A lysine on a surface loop, just ahead of a pair of prolines, is the most distinctive residue of this site. It belongs to the target, the RCK C-terminal domain of the Trk system potassium uptake protein TrkA from Escherichia coli O6:H1. The binder is an antibody Fv.

Target sequence: VGVSSLRRGVAEAIEAVAHGDESTSRVVGRVIDEIKLPPGTIIGAVVRGNDVMIANDNLRIEQGDHVIMFLTDKKFITDVERLFQP

Starting design: VH: EVQLLESGGGLVQPGGSLRLSCAASGFTFSDFDMSWVRQAPGKGLEWVSSIWDNGSITYYADSVKGRFTISRDNSKNTLYLQMNSLRAEDTAVYYCAREPALTAKIPDNEPVWGQGTTVTVSS VL: QAVLTQPASLSASPGASASLTCTLRSGLSVGVPSIYWYQQKPGSPPQYLLRYYSDSDKQQGSGVPSRFSGSKDASANAGILLISGLQSEDEADYYCMILHRGRQVFGGGTKLTVL

The predicted pose of the binder on its target:
């Protein structure tokens, strides 16, 4: 999981890799619309292999995807990290 | 046997407050996200609020945001709903619910509902 | 437009089958979410029946008879609850639910009458 501060700590950018499968993960096998994200958190893009996809509600997360997120409340960084651990 | 038992409902005037409780037993409470779902007389089911298994993240329906607060105490196996600034349209049976698990690694992971507690908001 | 639409009522004879639909609004695809089904009898709380995503990814609720099953009709953009071998105790309200925007969304419910 990579975390970068934006606008001098006003927001955070998080990159996480989706590990596991539908039985072990809160995110793998789910479409973005189904995922319970912390308040102020959005999925902005998904990188799958060589493809960079702008996130939309119907995009299904697959194992190995790199999920790019933005947070406006950095107290939830560990909660976001927990979402992507099996 | 998994059980959820709500309490704290009653008659309250508009603008008043109530605190609902839900006692959980028969399962590891801290393993599950929990929710409140309500049903107005003669109407369908309406989701009200949800909380993560560890209590760190909460969600609210737009209709209750800013007035209701969901919380949990995992040491007491209890879910709460603090309801402030109550309105007539909040009149309903309020159900405590164990949310469907999003992973299969937890045995006994299906949704469970309590018996409900009735809130009536009336002058 | 409601996210999920269910017919308000449905009648069927004992021993027959009932097919209850849960239609997603335009812009949403039934192939995407799991569809959850609940039964509610008068004066009682809802009871979980089953979840259906696909034939290989589904869950029957504990103690729910196998005559209750789920499916999806892609051409109608609808989840389906099939109740075969209808019995008088199947008379109830039936709700579908999906996760949408990470939140639970219920259909309006179908009152099933067994005549």
């Amino acid at each position: 999981v990579g975390v970068s501060s934006l606008r001098r700590g006003v927001a955070e950018a998080i990159e996480a890799v989706a590990h596991g499968d539908e039985s072990t993960s809160r995110v793998v096998g789910r479409v973005i619309d189904e995922i319970k994200l912390p308040p102020g958190t959005i999925i902005g893009a998904v990188v799958r292999g060589n493809d960079v996809m702008i996130a939309n509600d119907n995009l299904r997360i697959e194992q190995g995807d790199h999920v790019i997120m933005f947070l406006t409340d950095k107290k939830f960084i560990t909660d976001v990290e927990r979402l992507f651990q099996p | 046997e998994v059980q959820l038992l709500e309490s704290g409902g009653g008659l309250v005037q508009p603008g008043g407050s109530l605190r609902l409780s839900c006692a959980a037993s028969g399962f590891t409470f801290s393993d599950f996200d929990m929710s409140w779902v309500r049903q107005a007389p003669g109407k369908g089911l309406e989701w009200v609020s949800s909380i993560w298994d560890n209590g760190s993240i909460t969600y609210y329906a737009d209709s209750v945001k800013g007035r209701f607060t969901i919380s949990r105490d995992n040491s007491k196996n209890t879910l709460y709903l603090q309801m402030n600034s109550l309105r007539a349209e909040d009149t309903a049976v309020y159900y405590c619910a164990r949310e469907p698990a999003l992973t299969a690694k937890i045995p006994d992971n299906e949704p469970v509902w309590g018996q409900g507690t009735t809130v009536t908001v009336s002058s | 437009q409601a996210v999920l639409t269910q017919p308000a009522s449905l009648s069927a004879s004992p021993g027959a089958s009932a097919s209850l639909t849960c239609t997603l609004r335009s812009g949403l695809s039934v192939g995407v979410p799991s569809i959850y089904w609940y039964q509610q009898k008068p004066g009682s709380p809802p009871q979980y029946l089953l979840r259906y995503y696909s034939d290989s990814d589904k869950q029957q609720g504990s103690g729910v008879p196998s005559r209750f099953s789920g499916s999806k009709d892609a051409s109608a953009n609808a989840g389906i609850l099939l109740i075969s071998g209808l019995q008088s105790e199947d008379e109830a309200d039936y709700y579908c639910m999906i996760l949408h925007r990470g939140r639970q969304v219920f259909g309006g419910g179908t009152k099933l009458t067994v005549l």

Every structure and every effect on binding here comes from computation, not measurement. Numbering runs sequentially along each chain, without an antibody scheme, and binder residues are marked VH or VL.

In the starting model, the lysine, target Lys36, forms salt bridges with VH Asp33 and VH Glu99. CDR-H2 covers target Pro38 and the helix bearing Phe76 and Asp79, CDR-H3 follows the loop around target Ser23, and CDR-L3 meets target Asp33. Each mutant is compared with the parent, the best design up to that point.

## VH K105S

VH K105S leaves predicted binding about the same. The CDR-H3 lysine makes a backbone-to-backbone hydrogen bond with target Ser23, whereas the serine only grazes target Ser23 and Thr24. Neither that bond nor the positive charge seems to matter much, and the parent keeps lysine.

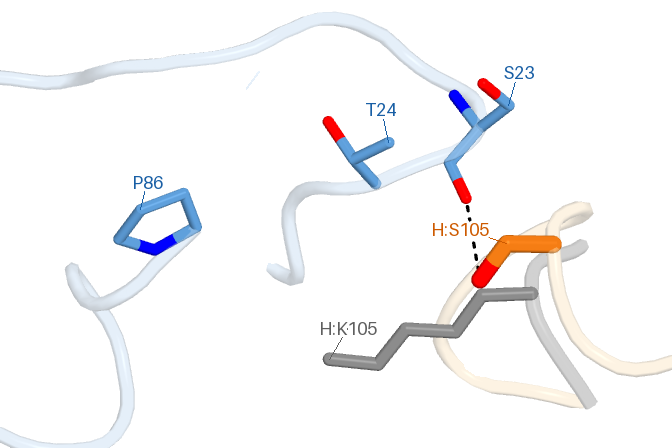
VH K105S near target Ser23, Thr24 and Pro86, with the old side chain in gray, the new one in orange and target residues in blue. Dashes in these pictures mark polar contacts in a single prediction; the text follows the consensus of the predictions, so the two can differ.

## VH I57V

The VH I57V mutant is a far better predicted binder and becomes the parent. In CDR-H2, isoleucine rests against target Pro38, Pro39, Phe76 and Asp79. Valine, one carbon smaller, keeps all of these except Pro39. Elsewhere, VH Tyr59 comes off target Lys36, and VH Ala104 loses its backbone bond to target Ser23.

Lost contacts alone do not explain a gain. One possibility is that space on this largely nonpolar patch is tight and valine fits with less strain.

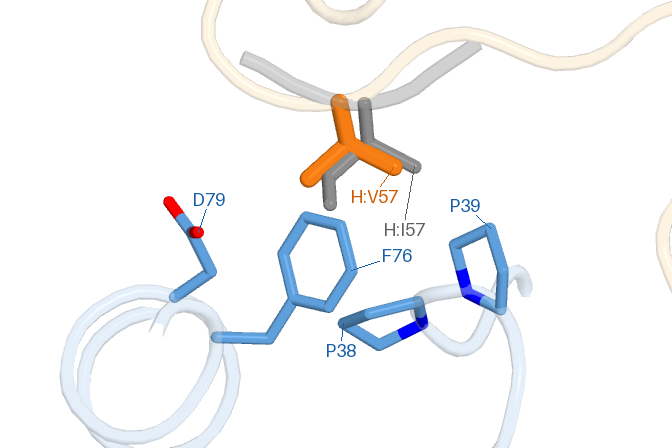
VH I57V with target Pro38, Pro39, Phe76 and Asp79.

## VH W52F with VL L99N and H100R

Combining VH W52F, VL L99N and VL H100R makes predicted binding far weaker. In the parent, VH Trp52 lies against target Pro38 and Asp79, VL Leu99 against target Glu34, and VL His100 hydrogen-bonds to target Asp33. The mutant cannot be placed reliably on the target, so its contacts are unknown. A smaller ring and a polar replacement for leucine could both cost packing, but no single change can be blamed. None is kept.

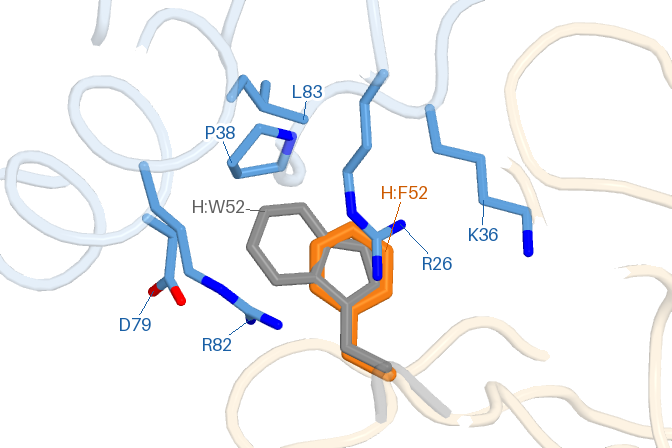
VH W52F among target Arg26, Lys36, Pro38, Asp79, Arg82 and Leu83.

## VL G102Q

VL G102Q is expected to hurt, and glycine stays. In the parent this CDR-L3 glycine bonds backbone to backbone with target Asp33; glutamine bonds to the backbone of target Ile35 instead. Neighbouring VL Arg101 also loses its main-chain pairing with target Asp33, and the salt bridge from VH Asp33 to target Arg26 goes, although VH Ala104 regains its bond to target Ser23. A side chain here probably disturbs the close approach of the two backbones.

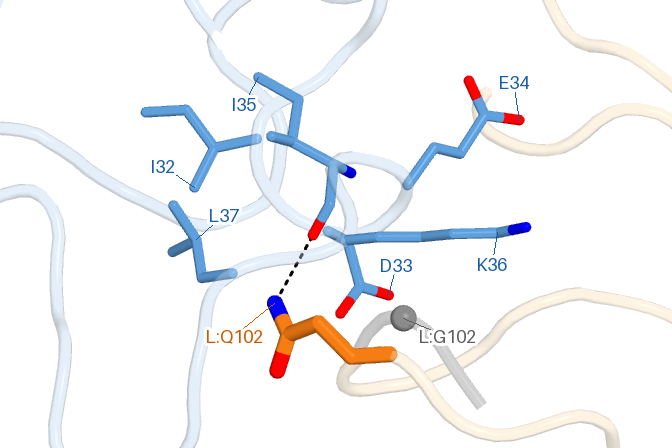
VL G102Q beside the target stretch from Ile32 to Leu37.

## VH L102Q

With VH L102Q, predicted binding hardly moves, so the parent stands. Both residues hydrogen-bond to target Arg30 through the CDR-H3 backbone and lean on target Lys36. Glutamine also reaches target Arg26, with no evident benefit. The position appears to accept a polar side chain as readily as a hydrophobic one.

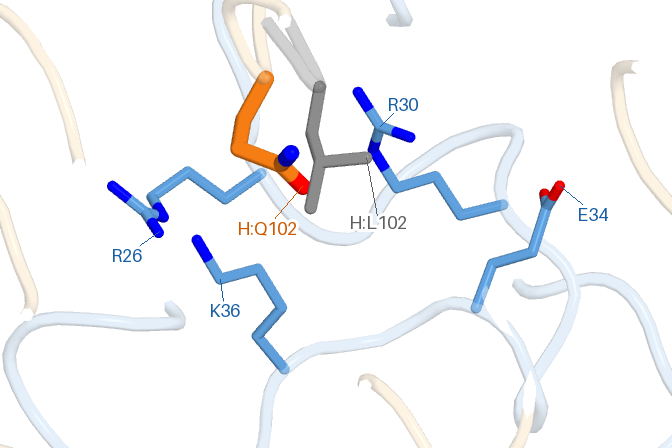
VH L102Q with target Arg26, Arg30, Glu34 and Lys36.

## VH V57I with VL H100R and R101K

The mutant carrying VH V57I, VL H100R and VL R101K is a much poorer predicted binder and is dropped. Isoleucine again touches target Pro39. VL Arg100 replaces the histidine's hydrogen bond to target Asp33 with a salt bridge, while VL Lys101 retains the arginine's main-chain pairing with target Asp33 and its salt bridge to target Asp57.

Backbone bonds appear from VH Ala104 to target Ser23 and from VL Val32 to target Arg60. However, VL Gly102 lets go of target Asp33, VL Leu99 of target Glu34, and VH Leu102 of target Lys36. Undoing the valine change could account for a loss this large by itself, so the VL changes cannot be judged separately.

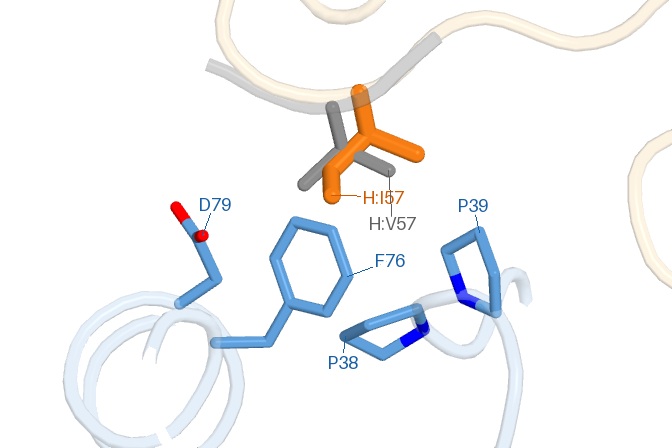
VH V57I against target Pro38, Pro39, Phe76 and Asp79.

## VH K105H

VH K105H is expected to make little difference and is not carried forward. Histidine keeps the backbone bond that lysine makes to target Ser23. Together with the serine mutant, this suggests that the side chain here contributes little.

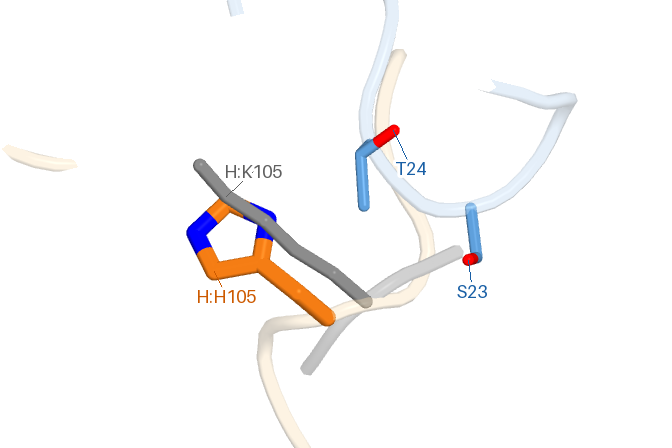
VH K105H next to target Ser23 and Thr24.

## VL G102V

Predicted binding is weaker with VL G102V. Valine touches target Lys36 but gives up the glycine's backbone bond to target Asp33. A polar and a nonpolar replacement now share both that loss and the outcome, which points to a need for glycine's small size or backbone freedom. The parent is unchanged.

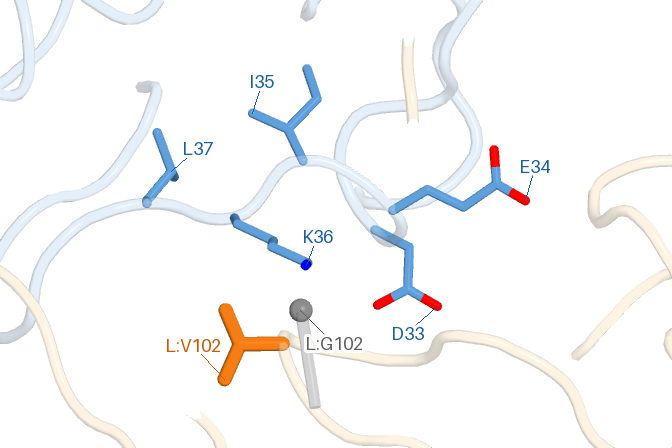
VL G102V alongside target Asp33, Glu34, Ile35, Lys36 and Leu37.

## VH E99D

The VH E99D mutant is about level with the parent as a predicted binder. Aspartate is a methylene shorter than glutamate, yet still forms the salt bridge from CDR-H3 to target Lys36. Either acid seems able to reach the flexible lysine, and glutamate remains.

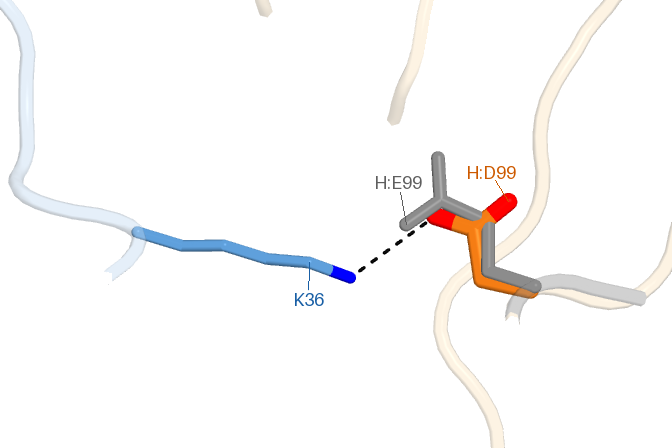
VH E99D with target Lys36.

## VH V57I and A104P with VL R101F

Together, VH V57I, VH A104P and VL R101F are expected to hurt badly, and all are discarded. No dependable model of the complex emerges to explain the loss. Isoleucine is already disfavoured at VH 57. Proline removes a backbone NH and stiffens the loop where alanine meets target Ser23, and phenylalanine cannot reproduce the salt bridge from VL Arg101 to target Asp57. Whether these add to the damage is unresolved.

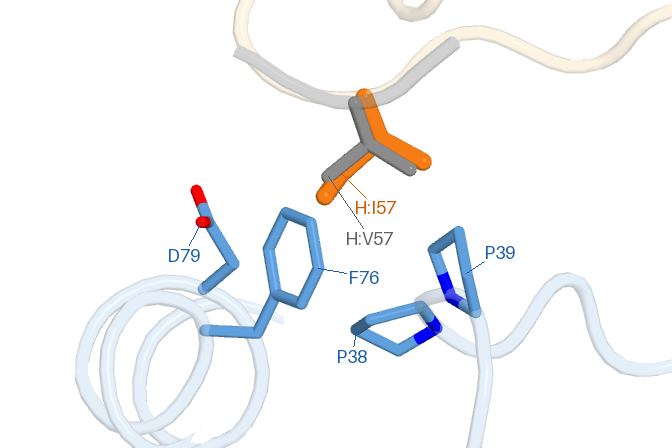
The VH V57I change, shown with target Pro38, Pro39, Phe76 and Asp79.

## VH L102Q and A104K with VL Y53K

VH L102Q, VH A104K and VL Y53K give stronger predicted binding, and all three pass into the new parent. VH Gln102 holds the leucine's contacts with target Arg30 and Lys36. VH Lys104 sits against target Ser23, as alanine does, and adds a backbone bond to it. In CDR-L2, VL Tyr53 packs against and hydrogen-bonds to target Arg60; the lysine instead bonds to the backbone of target Gly29 and pairs with target Glu34. The salt bridge from VH Asp33 to target Arg26 is lost.

Since VH L102Q alone is neutral, one or both lysines probably contribute, perhaps because positive charge suits the acidic residues on these target loops. Their shares cannot be separated.

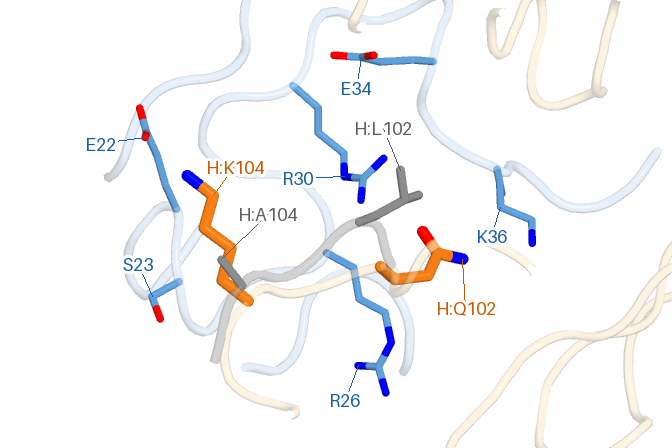
VH L102Q and A104K with target Glu22, Ser23, Arg26, Arg30, Glu34 and Lys36.

## VH V57W

VH V57W yields a far poorer predicted binder, so valine stays. Tryptophan keeps the valine's partners, reaches target Leu37 and hydrogen-bonds to target Asp79. Its neighbours pay for this: VH Trp52 comes away from target Pro38 and Asp79, and VH Ser56 loses its hydrogen bond to that aspartate. New contacts with target Arg26 from VH Asp33, Trp52 and Asp53 do not compensate. The bulky ring seems to displace the rest of CDR-H2, in keeping with the preference for valine over isoleucine.

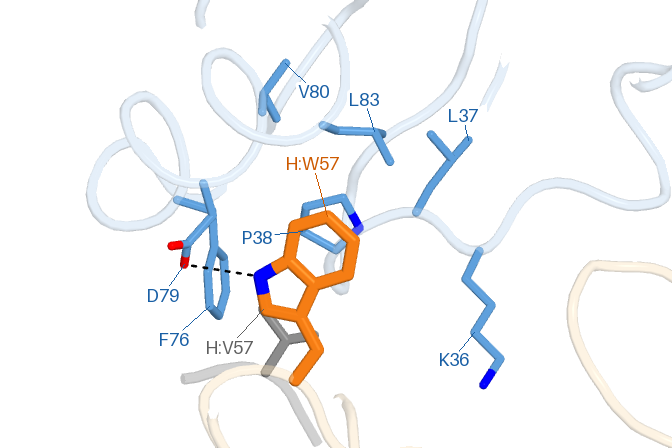
VH V57W among target Lys36, Leu37, Pro38, Phe76, Asp79, Val80 and Leu83.

## VL G27E

No real shift in binding is predicted for VL G27E, and the parent keeps glycine. The CDR-L1 glycine hydrogen-bonds through its backbone to target Asn58, which glutamate only brushes. The position appears to lie at the rim of the interface, where that bond counts for little.

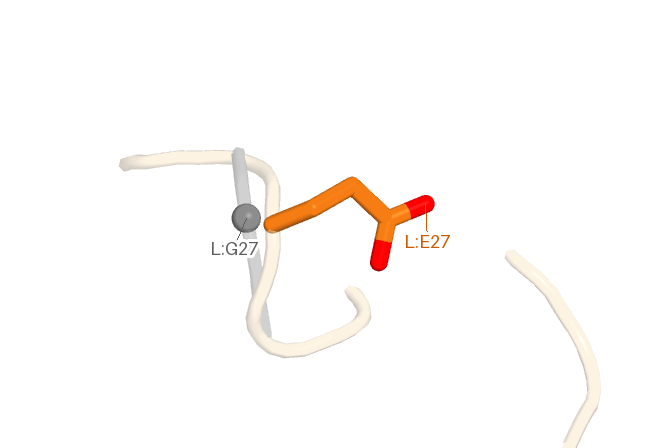
VL G27E, with no target residue near enough to be drawn.

## VL P33R

VL P33R is expected to help and is carried forward. The CDR-L1 proline scarcely reaches target Glu34. Arginine lies along target Val31, Asp33 and Glu34, forms a salt bridge with that aspartate and hydrogen-bonds to target Asn58. VL Ser29 also gains packing and a backbone bond with target Asn58, while VL Lys53 loses its salt bridge to target Glu34. A long, positive side chain plausibly fills unused space over this acidic stretch, and removing proline may also let the loop settle closer.

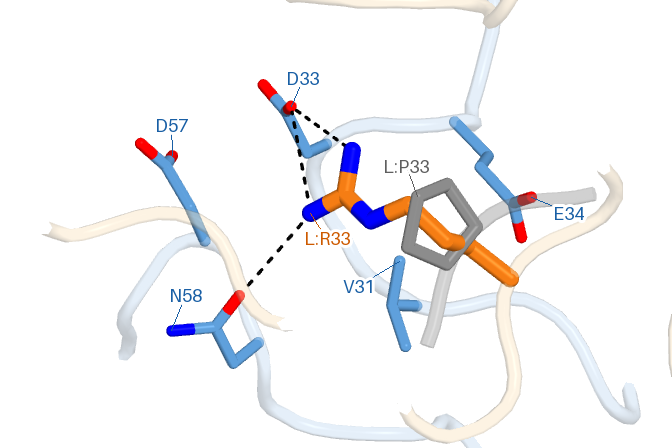
VL P33R with target Val31, Asp33, Glu34, Asp57 and Asn58.

## VL R101N

Predicted binding holds roughly steady with VL R101N. In this parent, VL Arg101 engages target Asp33 through its backbone, and asparagine makes the same bonds. The main chain appears to do the work here, and arginine is retained.

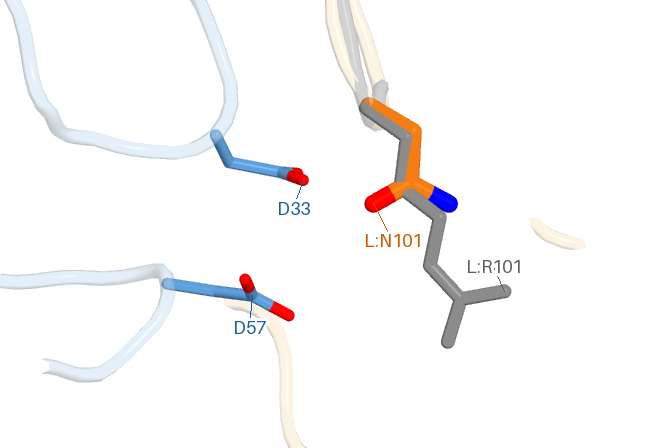
VL R101N near target Asp33 and Asp57.

## The resulting design

The best design overall carries VH I57V, L102Q and A104K with VL P33R and Y53K. Its predicted binding is far stronger than that of the start, and its interface is modelled with confidence.

Final design: VH: EVQLLESGGGLVQPGGSLRLSCAASGFTFSDFDMSWVRQAPGKGLEWVSSIWDNGSVTYYADSVKGRFTISRDNSKNTLYLQMNSLRAEDTAVYYCAREPAQTKKIPDNEPVWGQGTTVTVSS VL: QAVLTQPASLSASPGASASLTCTLRSGLSVGVRSIYWYQQKPGSPPQYLLRYKSDSDKQQGSGVPSRFSGSKDASANAGILLISGLQSEDEADYYCMILHRGRQVFGGGTKLTVL

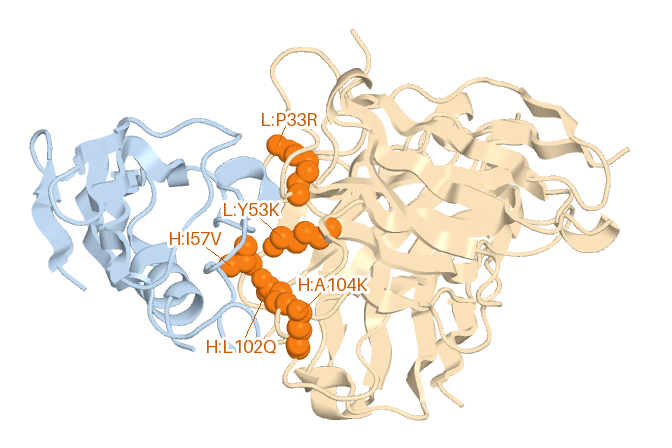
The whole final complex, with the target in pale blue, the binder in pale orange and the side chains that differ from the start as orange spheres.

## What the target wants

The predictions favour a small, branched, nonpolar side chain at VH 57. Valine fits against target Pro38, Phe76 and Asp79 while leaving room for VH Trp52 and Ser56. Around target Asp33 and Glu34, they favour glycine at VL 102, which allows backbone pairing, and a long, positive arginine at VL 33. Lysines at VH 104 and VL 53 are favoured as part of a combined change.

Acidic side chains meet the target's basic ones: VH Asp33 and Glu99 pair with target Lys36, and VH Asp53 with target Arg82. Of these, only VH 99 is varied, and it accepts either acid. VH 102, VH 105 and VL 27 tolerate the replacements tried, and VL 101 tolerates asparagine.

The predictions argue against isoleucine or tryptophan at VH 57, even though both touch more of the target, and against adding a side chain at VL 102. They also disfavour making VH W52F, VL L99N and VL H100R together, so the tryptophan, leucine and histidine are best left in place.